The target is the PTS transporter subunit EIIB from Pseudostreptobacillus hongkongensis.

Target sequence: MAMFMSDEARALLIYEGIGKKENVDSLENCSTRIRVGVNNLDIINRNLLLEAGAKDIVIVGEDGVQIVMGNKTVPVMEELKKIMK

Starting nanobody (numbered straight along the chain, not by an antibody scheme): QVQLVESGGGLVQAGGSLRLSCAASRRDDNTRIMAWFRQAPGKEREFVAKIKVKTGRTTYGDSVKGRFTISRDKGKNTVYLQMDSLKPEDTAVYYCAANVMVYIGGGVEFTYYWGQGTQVTVSS

All structures and outcomes described here are computed predictions, plausible but untested by experiment.

Problem: Is the binder mutation R32->Y predicted to sacrifice binding strength?

Solution: Yes, a great deal of it. In the starting design, R32 of CDR1 rests against D25, an acidic residue on a target strand. With tyrosine there, the model finds no reliable binding pose. A neutral, rigid ring probably suits this spot less well than a flexible, positively charged side chain. The starting design is kept.

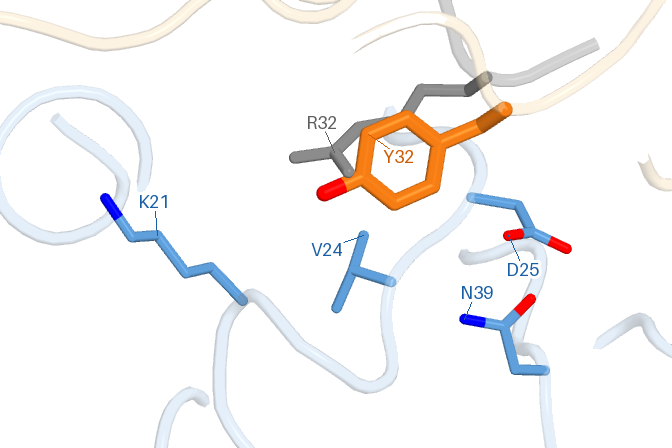
R32->Y near target K21, V24, D25 and N39, with the old side chain gray, the new one orange and target residues blue. Each close-up shows one of several predicted models, with close polar atoms joined by dashes; the text goes by what most predictions agree on, which may be fewer bonds.

Problem: Up, down or flat: predicted binding after K52->Y?

Solution: Down, sharply. K52 in CDR2 forms salt bridges with target D25 and D63 and also lies against D63. Tyrosine cannot balance these neighboring negative charges, which may be why the candidate has no dependable placement on the target. The lysine stays.

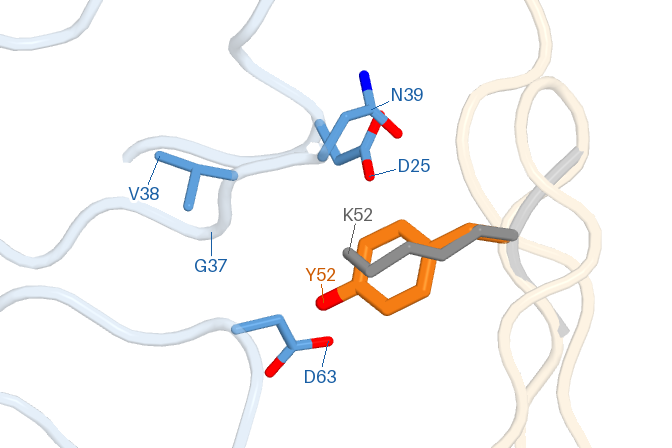
K52->Y laid onto the earlier design's pose, with target D25, V38, N39 and D63.

Problem: Weaker or stronger, in the model: the binder with K54->R + G106->P?

Solution: Neither. K54 in CDR2 donates a hydrogen bond to the backbone of target E22, whereas arginine only grazes that residue. In CDR3, G106 hardly reaches target K82 and K85, while proline settles against K82. Elsewhere, binder K52 and R57 gain hydrogen bonds to the backbones of target V38 and N39, respectively. Gains and losses may cancel, and neither mutation is carried forward.

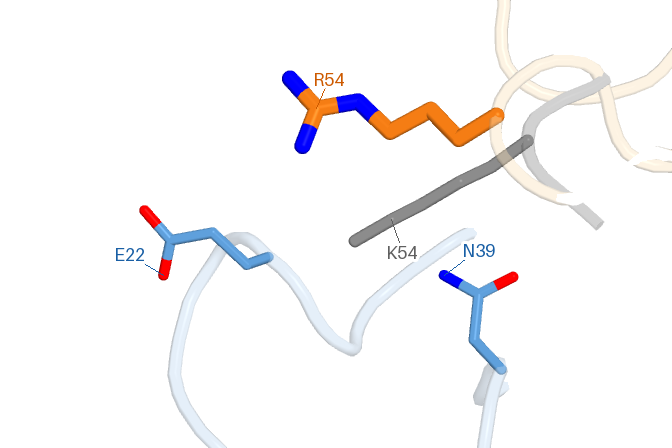
K54->R beside target E22 and N39.

Problem: What is the expected affinity change for the Y103->W + E109->L candidate?

Solution: A large decrease. Both positions are in CDR3, where Y103 leans on target K85 and E109 both touches and forms a salt bridge with K81, on a target helix. Leucine removes that charge pairing, and tryptophan adds bulk. Either could explain why no convincing complex emerges, so the starting design stands.

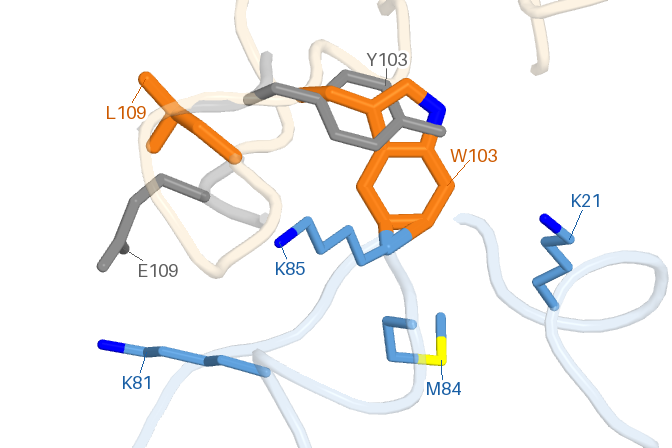
Y103->W + E109->L with target K21, K81, M84 and K85.

Problem: In deciding which designs to keep, should we expect the N99->T + M101->R candidate to bind worse than the best design so far?

Solution: Yes, far worse. N99 in CDR3 only brushes target D25, while nearby M101 lies against target K21. The candidate yields no trustworthy pose. Replacing a neutral methionine with a positive charge next to a lysine could be repulsive, although the threonine may also contribute. Both mutations are dropped.

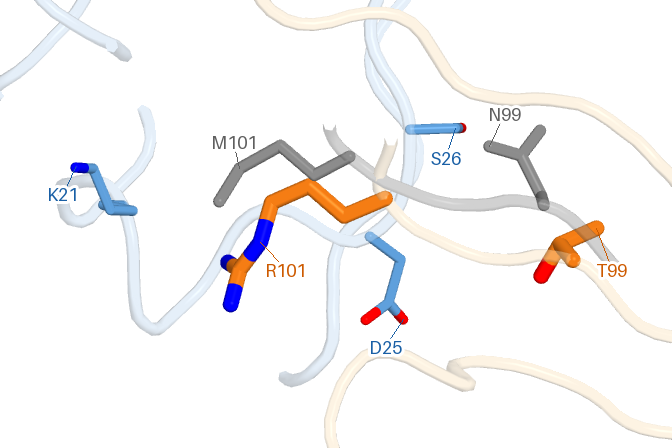
N99->T + M101->R near target K21, D25 and S26.

Problem: Does T55->I + G106->D sacrifice predicted binding strength?

Solution: No, it improves. At CDR2 position 55, isoleucine keeps threonine's contact with target loop residue N39 and offers more nonpolar surface. D106 rests against target K82, which glycine scarcely reached, and its negative charge should suit this lysine-rich end of the target. Binder K52 gains a hydrogen bond to the backbone of target V38, while binder K54 loses its bond to target E22. The credit cannot be divided, and both mutations enter the best design so far.

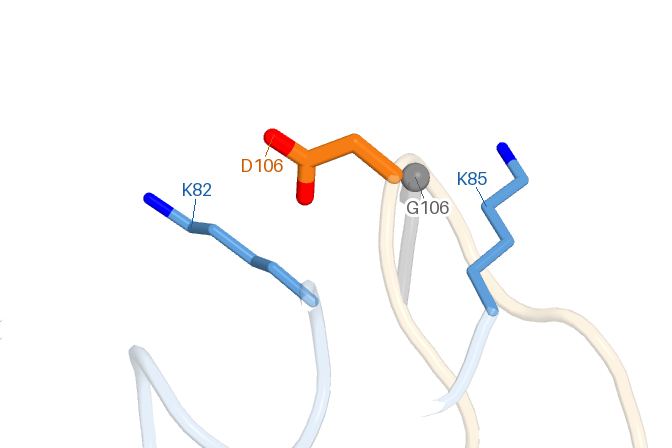
G106->D beside target K82 and K85.

Problem: Up, down or flat: computed binding after K54->I + N99->R?

Solution: Up. Position 54 now makes only glancing contact with target E22 and N39, whether it holds lysine or isoleucine. The visible change is at 99, where asparagine hardly reached target D25 and the longer arginine lies against target S26. Extra reach and a positive charge near the acidic D25 may help, though the isoleucine could matter too. Both mutations are carried forward.

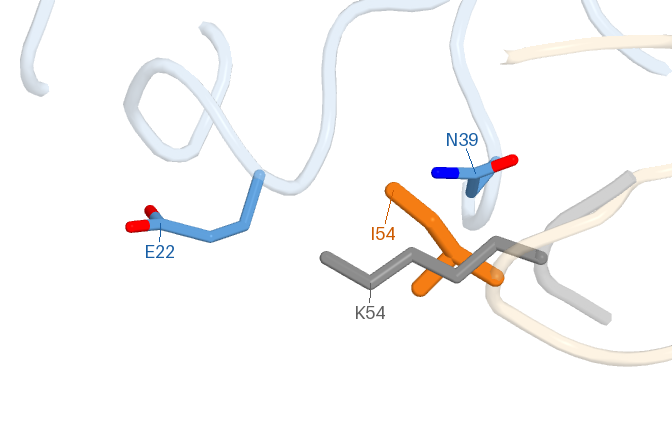
K54->I with target E22 and N39.

Problem: Is the binder with R32->D + K50->N predicted to be weaker or stronger?

Solution: Much weaker. In the best design so far, R32 hydrogen-bonds to the backbones of target K21 and V24 as well as touching D25, and K50 in CDR2 forms a salt bridge with target D63. Aspartate cannot donate those hydrogen bonds and brings like charge toward D25, while asparagine gives up the salt bridge. The model cannot place this candidate with confidence, plausibly because the acidic patch loses positive partners. It is set aside.

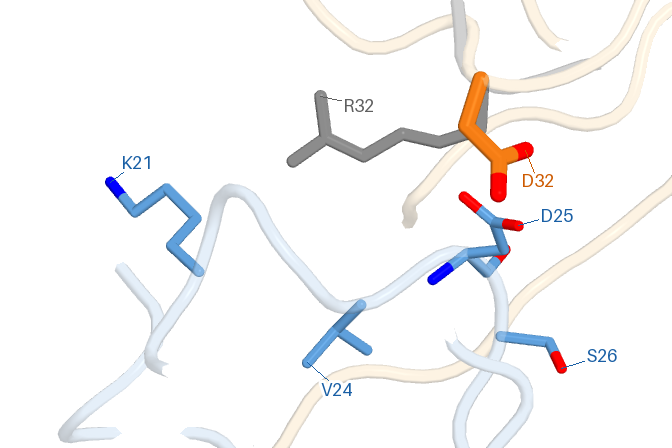
R32->D laid onto the earlier design's pose, with target K21, V24, D25 and S26.

Problem: What affinity change is expected from I54->R + D106->G?

Solution: A large decrease. R54 touches target E22 and hydrogen-bonds to its backbone, which is more than isoleucine does. However, G106 gives up the aspartate's contact with target K82. Binder M101 also leaves target K21, and the backbone of binder G105 loses a hydrogen bond to target K85. The gain in CDR2 apparently cannot make up for a looser CDR3, so I54 and D106 remain.

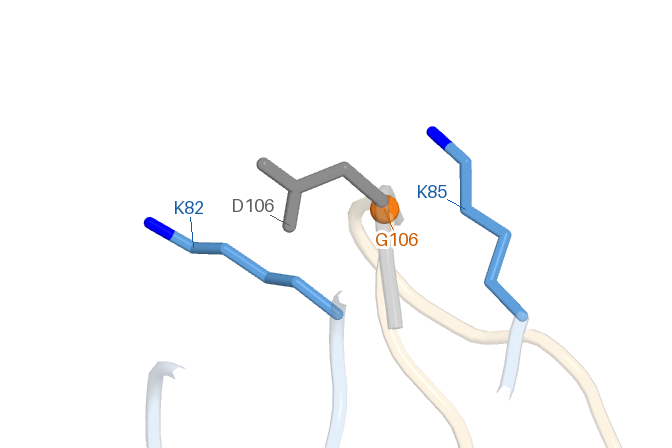
D106->G near target K82 and K85.

Problem: Should we expect the R99->S + G105->S candidate to bind worse than the best design so far?

Solution: Yes, worse. The short S99 loses arginine's contact with target S26 and only skims D25. At CDR3 position 105, serine keeps the backbone hydrogen bond that glycine makes to target K85, and the backbone of binder I104 adds another. Lost reach at 99 is the more visible explanation, though a cost from replacing the flexible glycine cannot be excluded. Neither mutation is kept.

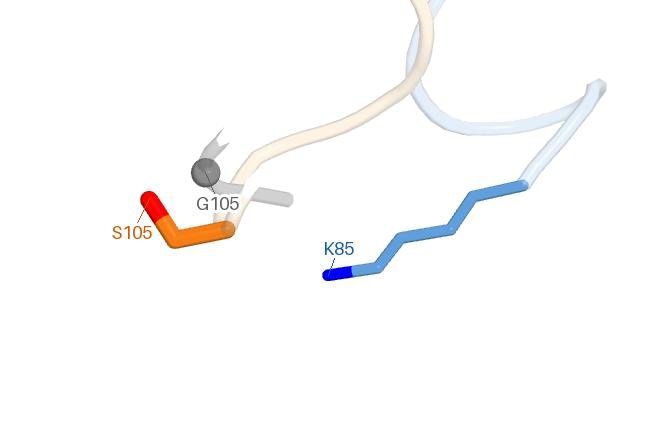
G105->S beside target K85.

Problem: Is K52->R + T59->Y expected to sacrifice binding strength?

Solution: Yes, severely. K52 bridges target D25 and D63 and hydrogen-bonds to the backbone of V38, whereas T59, also in CDR2, has only marginal contact with target E62. Arginine preserves the charge, yet no reliable pose is found. Its broad tip may not fit where lysine's compact one does, or the bulky Y59 may interfere. The best design so far is unchanged.

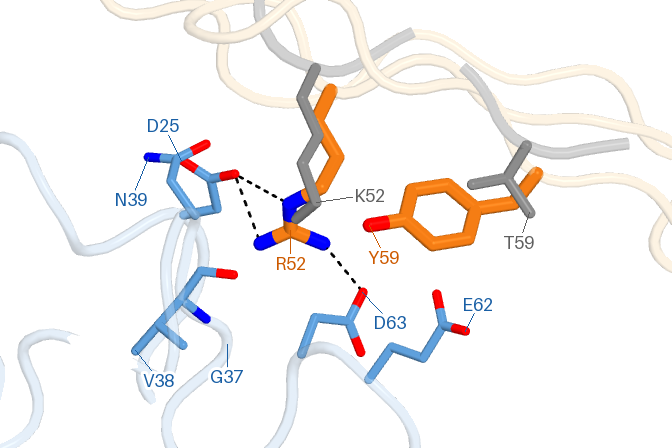
K52->R + T59->Y with target D25, V38, N39, E62 and D63.

Problem: Up, down or flat: modelled binding after K52->I + I55->S?

Solution: Far down. I52 still touches target D63 but makes none of lysine's salt bridges or its hydrogen bond to target V38. S55 stays against target N39, which binder I54 now contacts too, while binder R32 loses its hydrogen bonds to target K21 and V24. Contact alone seems a poor substitute for charge pairing at 52, though the smaller serine may share the blame. The candidate is discarded.

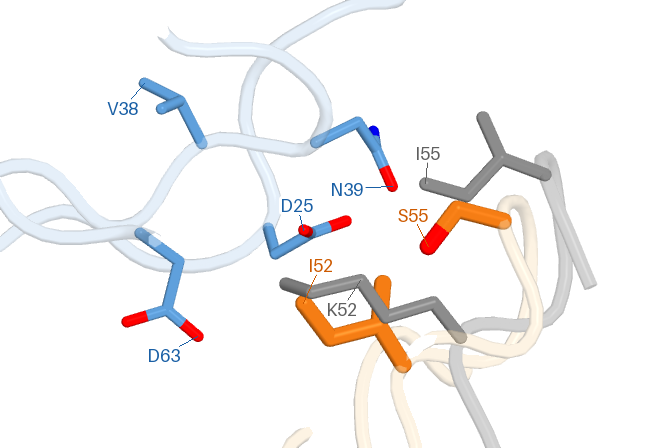
K52->I + I55->S with target D25, V38, N39 and D63.

Problem: Weaker or stronger, as predicted: the binder with I33->K + K52->A?

Solution: Much weaker. I33 in CDR1 simply rests on target D25, and a lysine there takes over the salt bridges to D25 and D63. A52 is left just grazing target N39, with no hydrogen bond to V38. Supplying the charge from another loop does not rescue the design, which suggests that the exact placement of K52, or the packing of I33, also matters. Both original residues stay.

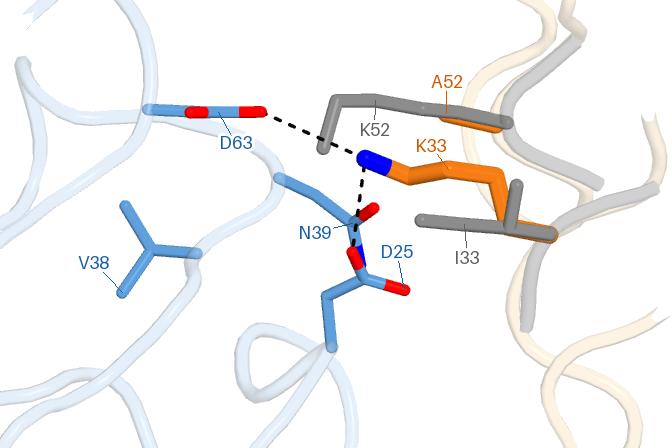
I33->K + K52->A with target D25, V38, N39 and D63.

Problem: What is the expected affinity change with Y103->T + T111->I?

Solution: An increase. The smaller T103 touches target K85 as tyrosine does, and CDR3 position 111 has no consistent contact with the target before or after. The backbone hydrogen bond from binder G105 to target K85 is actually lost. The contacts do not explain the gain, which might come from the shape of the loop. This candidate becomes the best design so far.

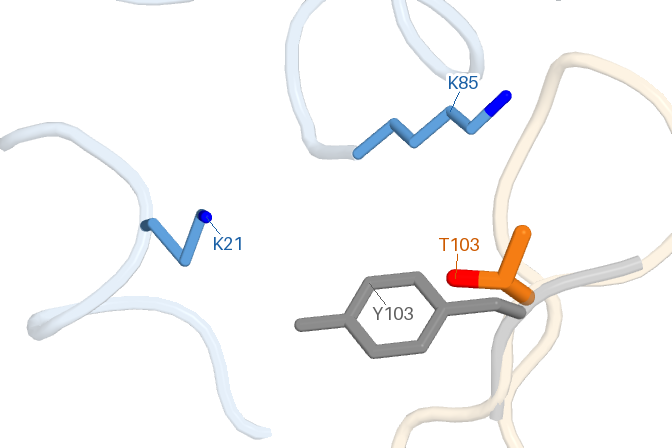
Y103->T near target K21 and K85.

Problem: As we choose what to keep, is the R99->N + D106->G candidate predicted to bind worse than the best design so far?

Solution: Yes, worse. Both mutations restore starting residues. N99 only brushes target D25 and S26, where arginine rests on S26, and G106 scarcely reaches target K82 and K85, where aspartate rests on K82. The result supports keeping R99 and D106 together, without showing how much each provides.

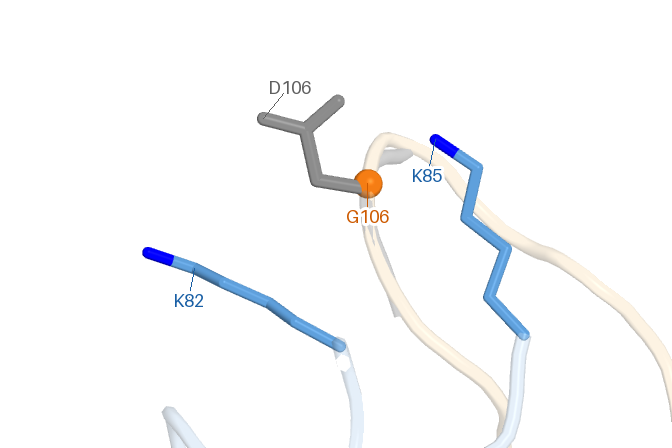
D106->G with target K82 and K85.

Problem: Does M101->W + T103->E sacrifice binding strength in the model?

Solution: Yes, heavily. W101 keeps methionine's contact with target K21 and extends to K85. E103 touches target K85 as threonine does, without forming a salt bridge, and binder G105 regains its backbone hydrogen bond to K85. These added contacts leave the loss unexplained, although the large tryptophan might strain the loop. M101 and T103 are retained.

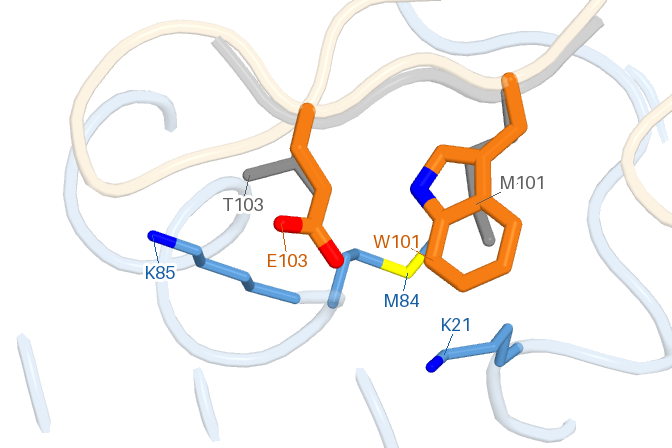
M101->W + T103->E with target K21, M84 and K85.

Problem: Up, down or flat: expected binding after R99->N + T103->Y?

Solution: Down. Asparagine again trades firm contact with target S26 for a light touch on D25 and S26. Y103 lies against target K85 as threonine does, binder I33 gains contact with target D25, and binder G105 hydrogen-bonds to K85 through its backbone. Every candidate that removes R99 has fared worse, which points to its value, although each also carries a second mutation. Neither reversion is adopted.

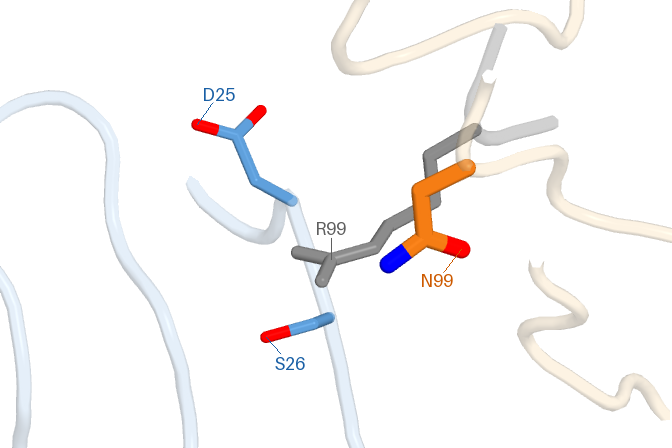
R99->N beside target D25 and S26.

Problem: Is the binder with Y112->I computed to be weaker or stronger?

Solution: Stronger. Neither tyrosine nor isoleucine at this position, late in CDR3, makes lasting contact with the target. The contact that is gained lies elsewhere, between binder I54 and target E22. As the only mutation, Y112->I earns the credit, but its effect is presumably indirect, perhaps through how CDR3 sits on the nanobody. It joins the best design so far.

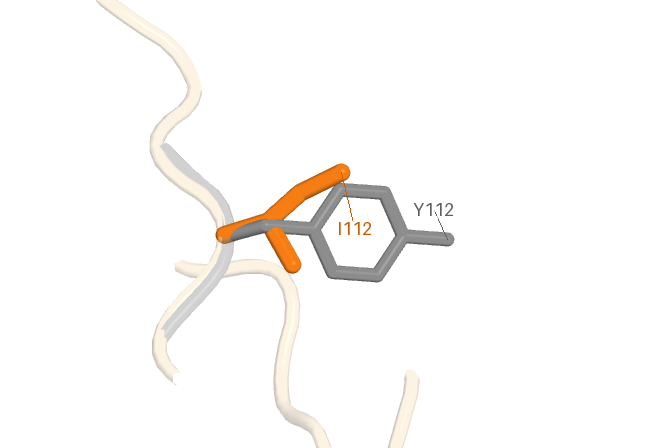
Y112->I, with no target residue close enough to be drawn.

Problem: What affinity change should we expect for the I55->Y + G107->A candidate?

Solution: A large decrease. Y55 touches target N39 as isoleucine does, and A107 in CDR3 presses against target K81 and K82, which glycine only skims. Meanwhile, binder D106 loses the salt bridge it makes with K82 in the best design so far, and binder R32 loses its hydrogen bond to target V24. Added bulk at either position may nudge the binder away from these polar contacts. Both mutations are rejected.

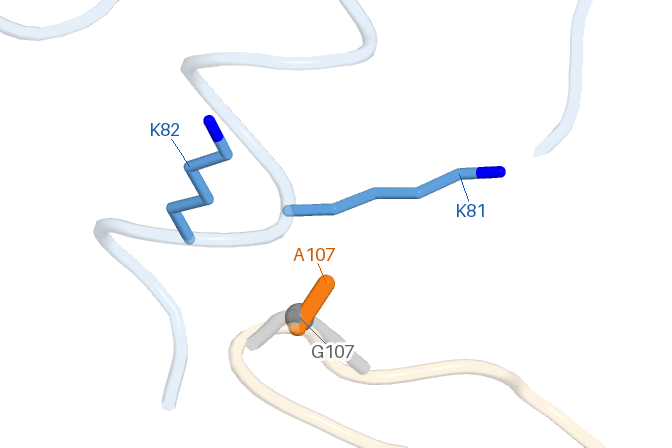
G107->A against target K81 and K82.

The best design overall carries K54->I + T55->I + N99->R + Y103->T + G106->D + T111->I + Y112->I. It has a confidently modelled interface and is predicted to bind far better than the starting nanobody.

Final sequence: QVQLVESGGGLVQAGGSLRLSCAASRRDDNTRIMAWFRQAPGKEREFVAKIKVIIGRTTYGDSVKGRFTISRDKGKNTVYLQMDSLKPEDTAVYYCAARVMVTIGDGVEFIIYWGQGTQVTVSS

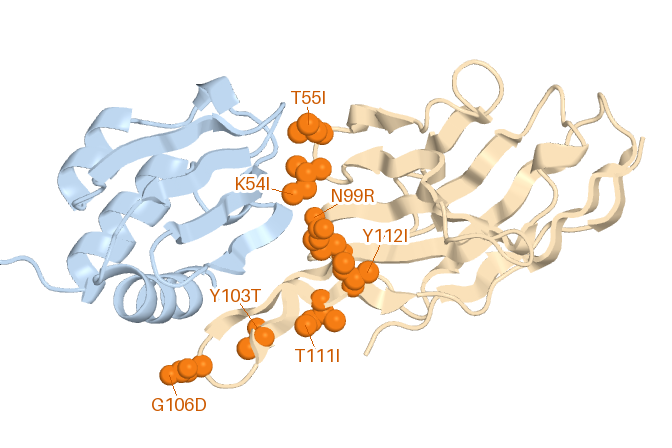
The final complex, with the target pale blue, the binder pale orange and side chains that differ from the start shown as orange spheres.

The predictions favor a binder that answers each charged region of this target with the opposite charge. Around target D25 and D63, they favor lysine at binder position 52, which also bonds to the backbone of target V38, and arginine at 32, which bonds to the backbones of target K21 and V24. A long, positive side chain at 99 reaches target S26. On the lysine-rich side, the binder's acidic D106 and E109 pair with target K82 and K81, respectively.

Uncharged side chains fill in the rest. Binder I33, I54 and I55 meet target D25, E22 and N39, respectively, while M101 rests on target K21 and the small T103 on K85. Binder V108 touches target M84 and K85 and shares a backbone hydrogen bond with K81, and F110 covers target V24 through L27 and M84, though neither position was varied. Away from the interface, isoleucine is favored at 112.

The predictions argue against replacing R32 or K52, shortening R99 or returning 106 to glycine. Larger residues at 55, 101 and 107 also call for caution, although each was tried only alongside another mutation. Extra contacts alone are a poor guide, since several candidates gain them and are still predicted to bind worse.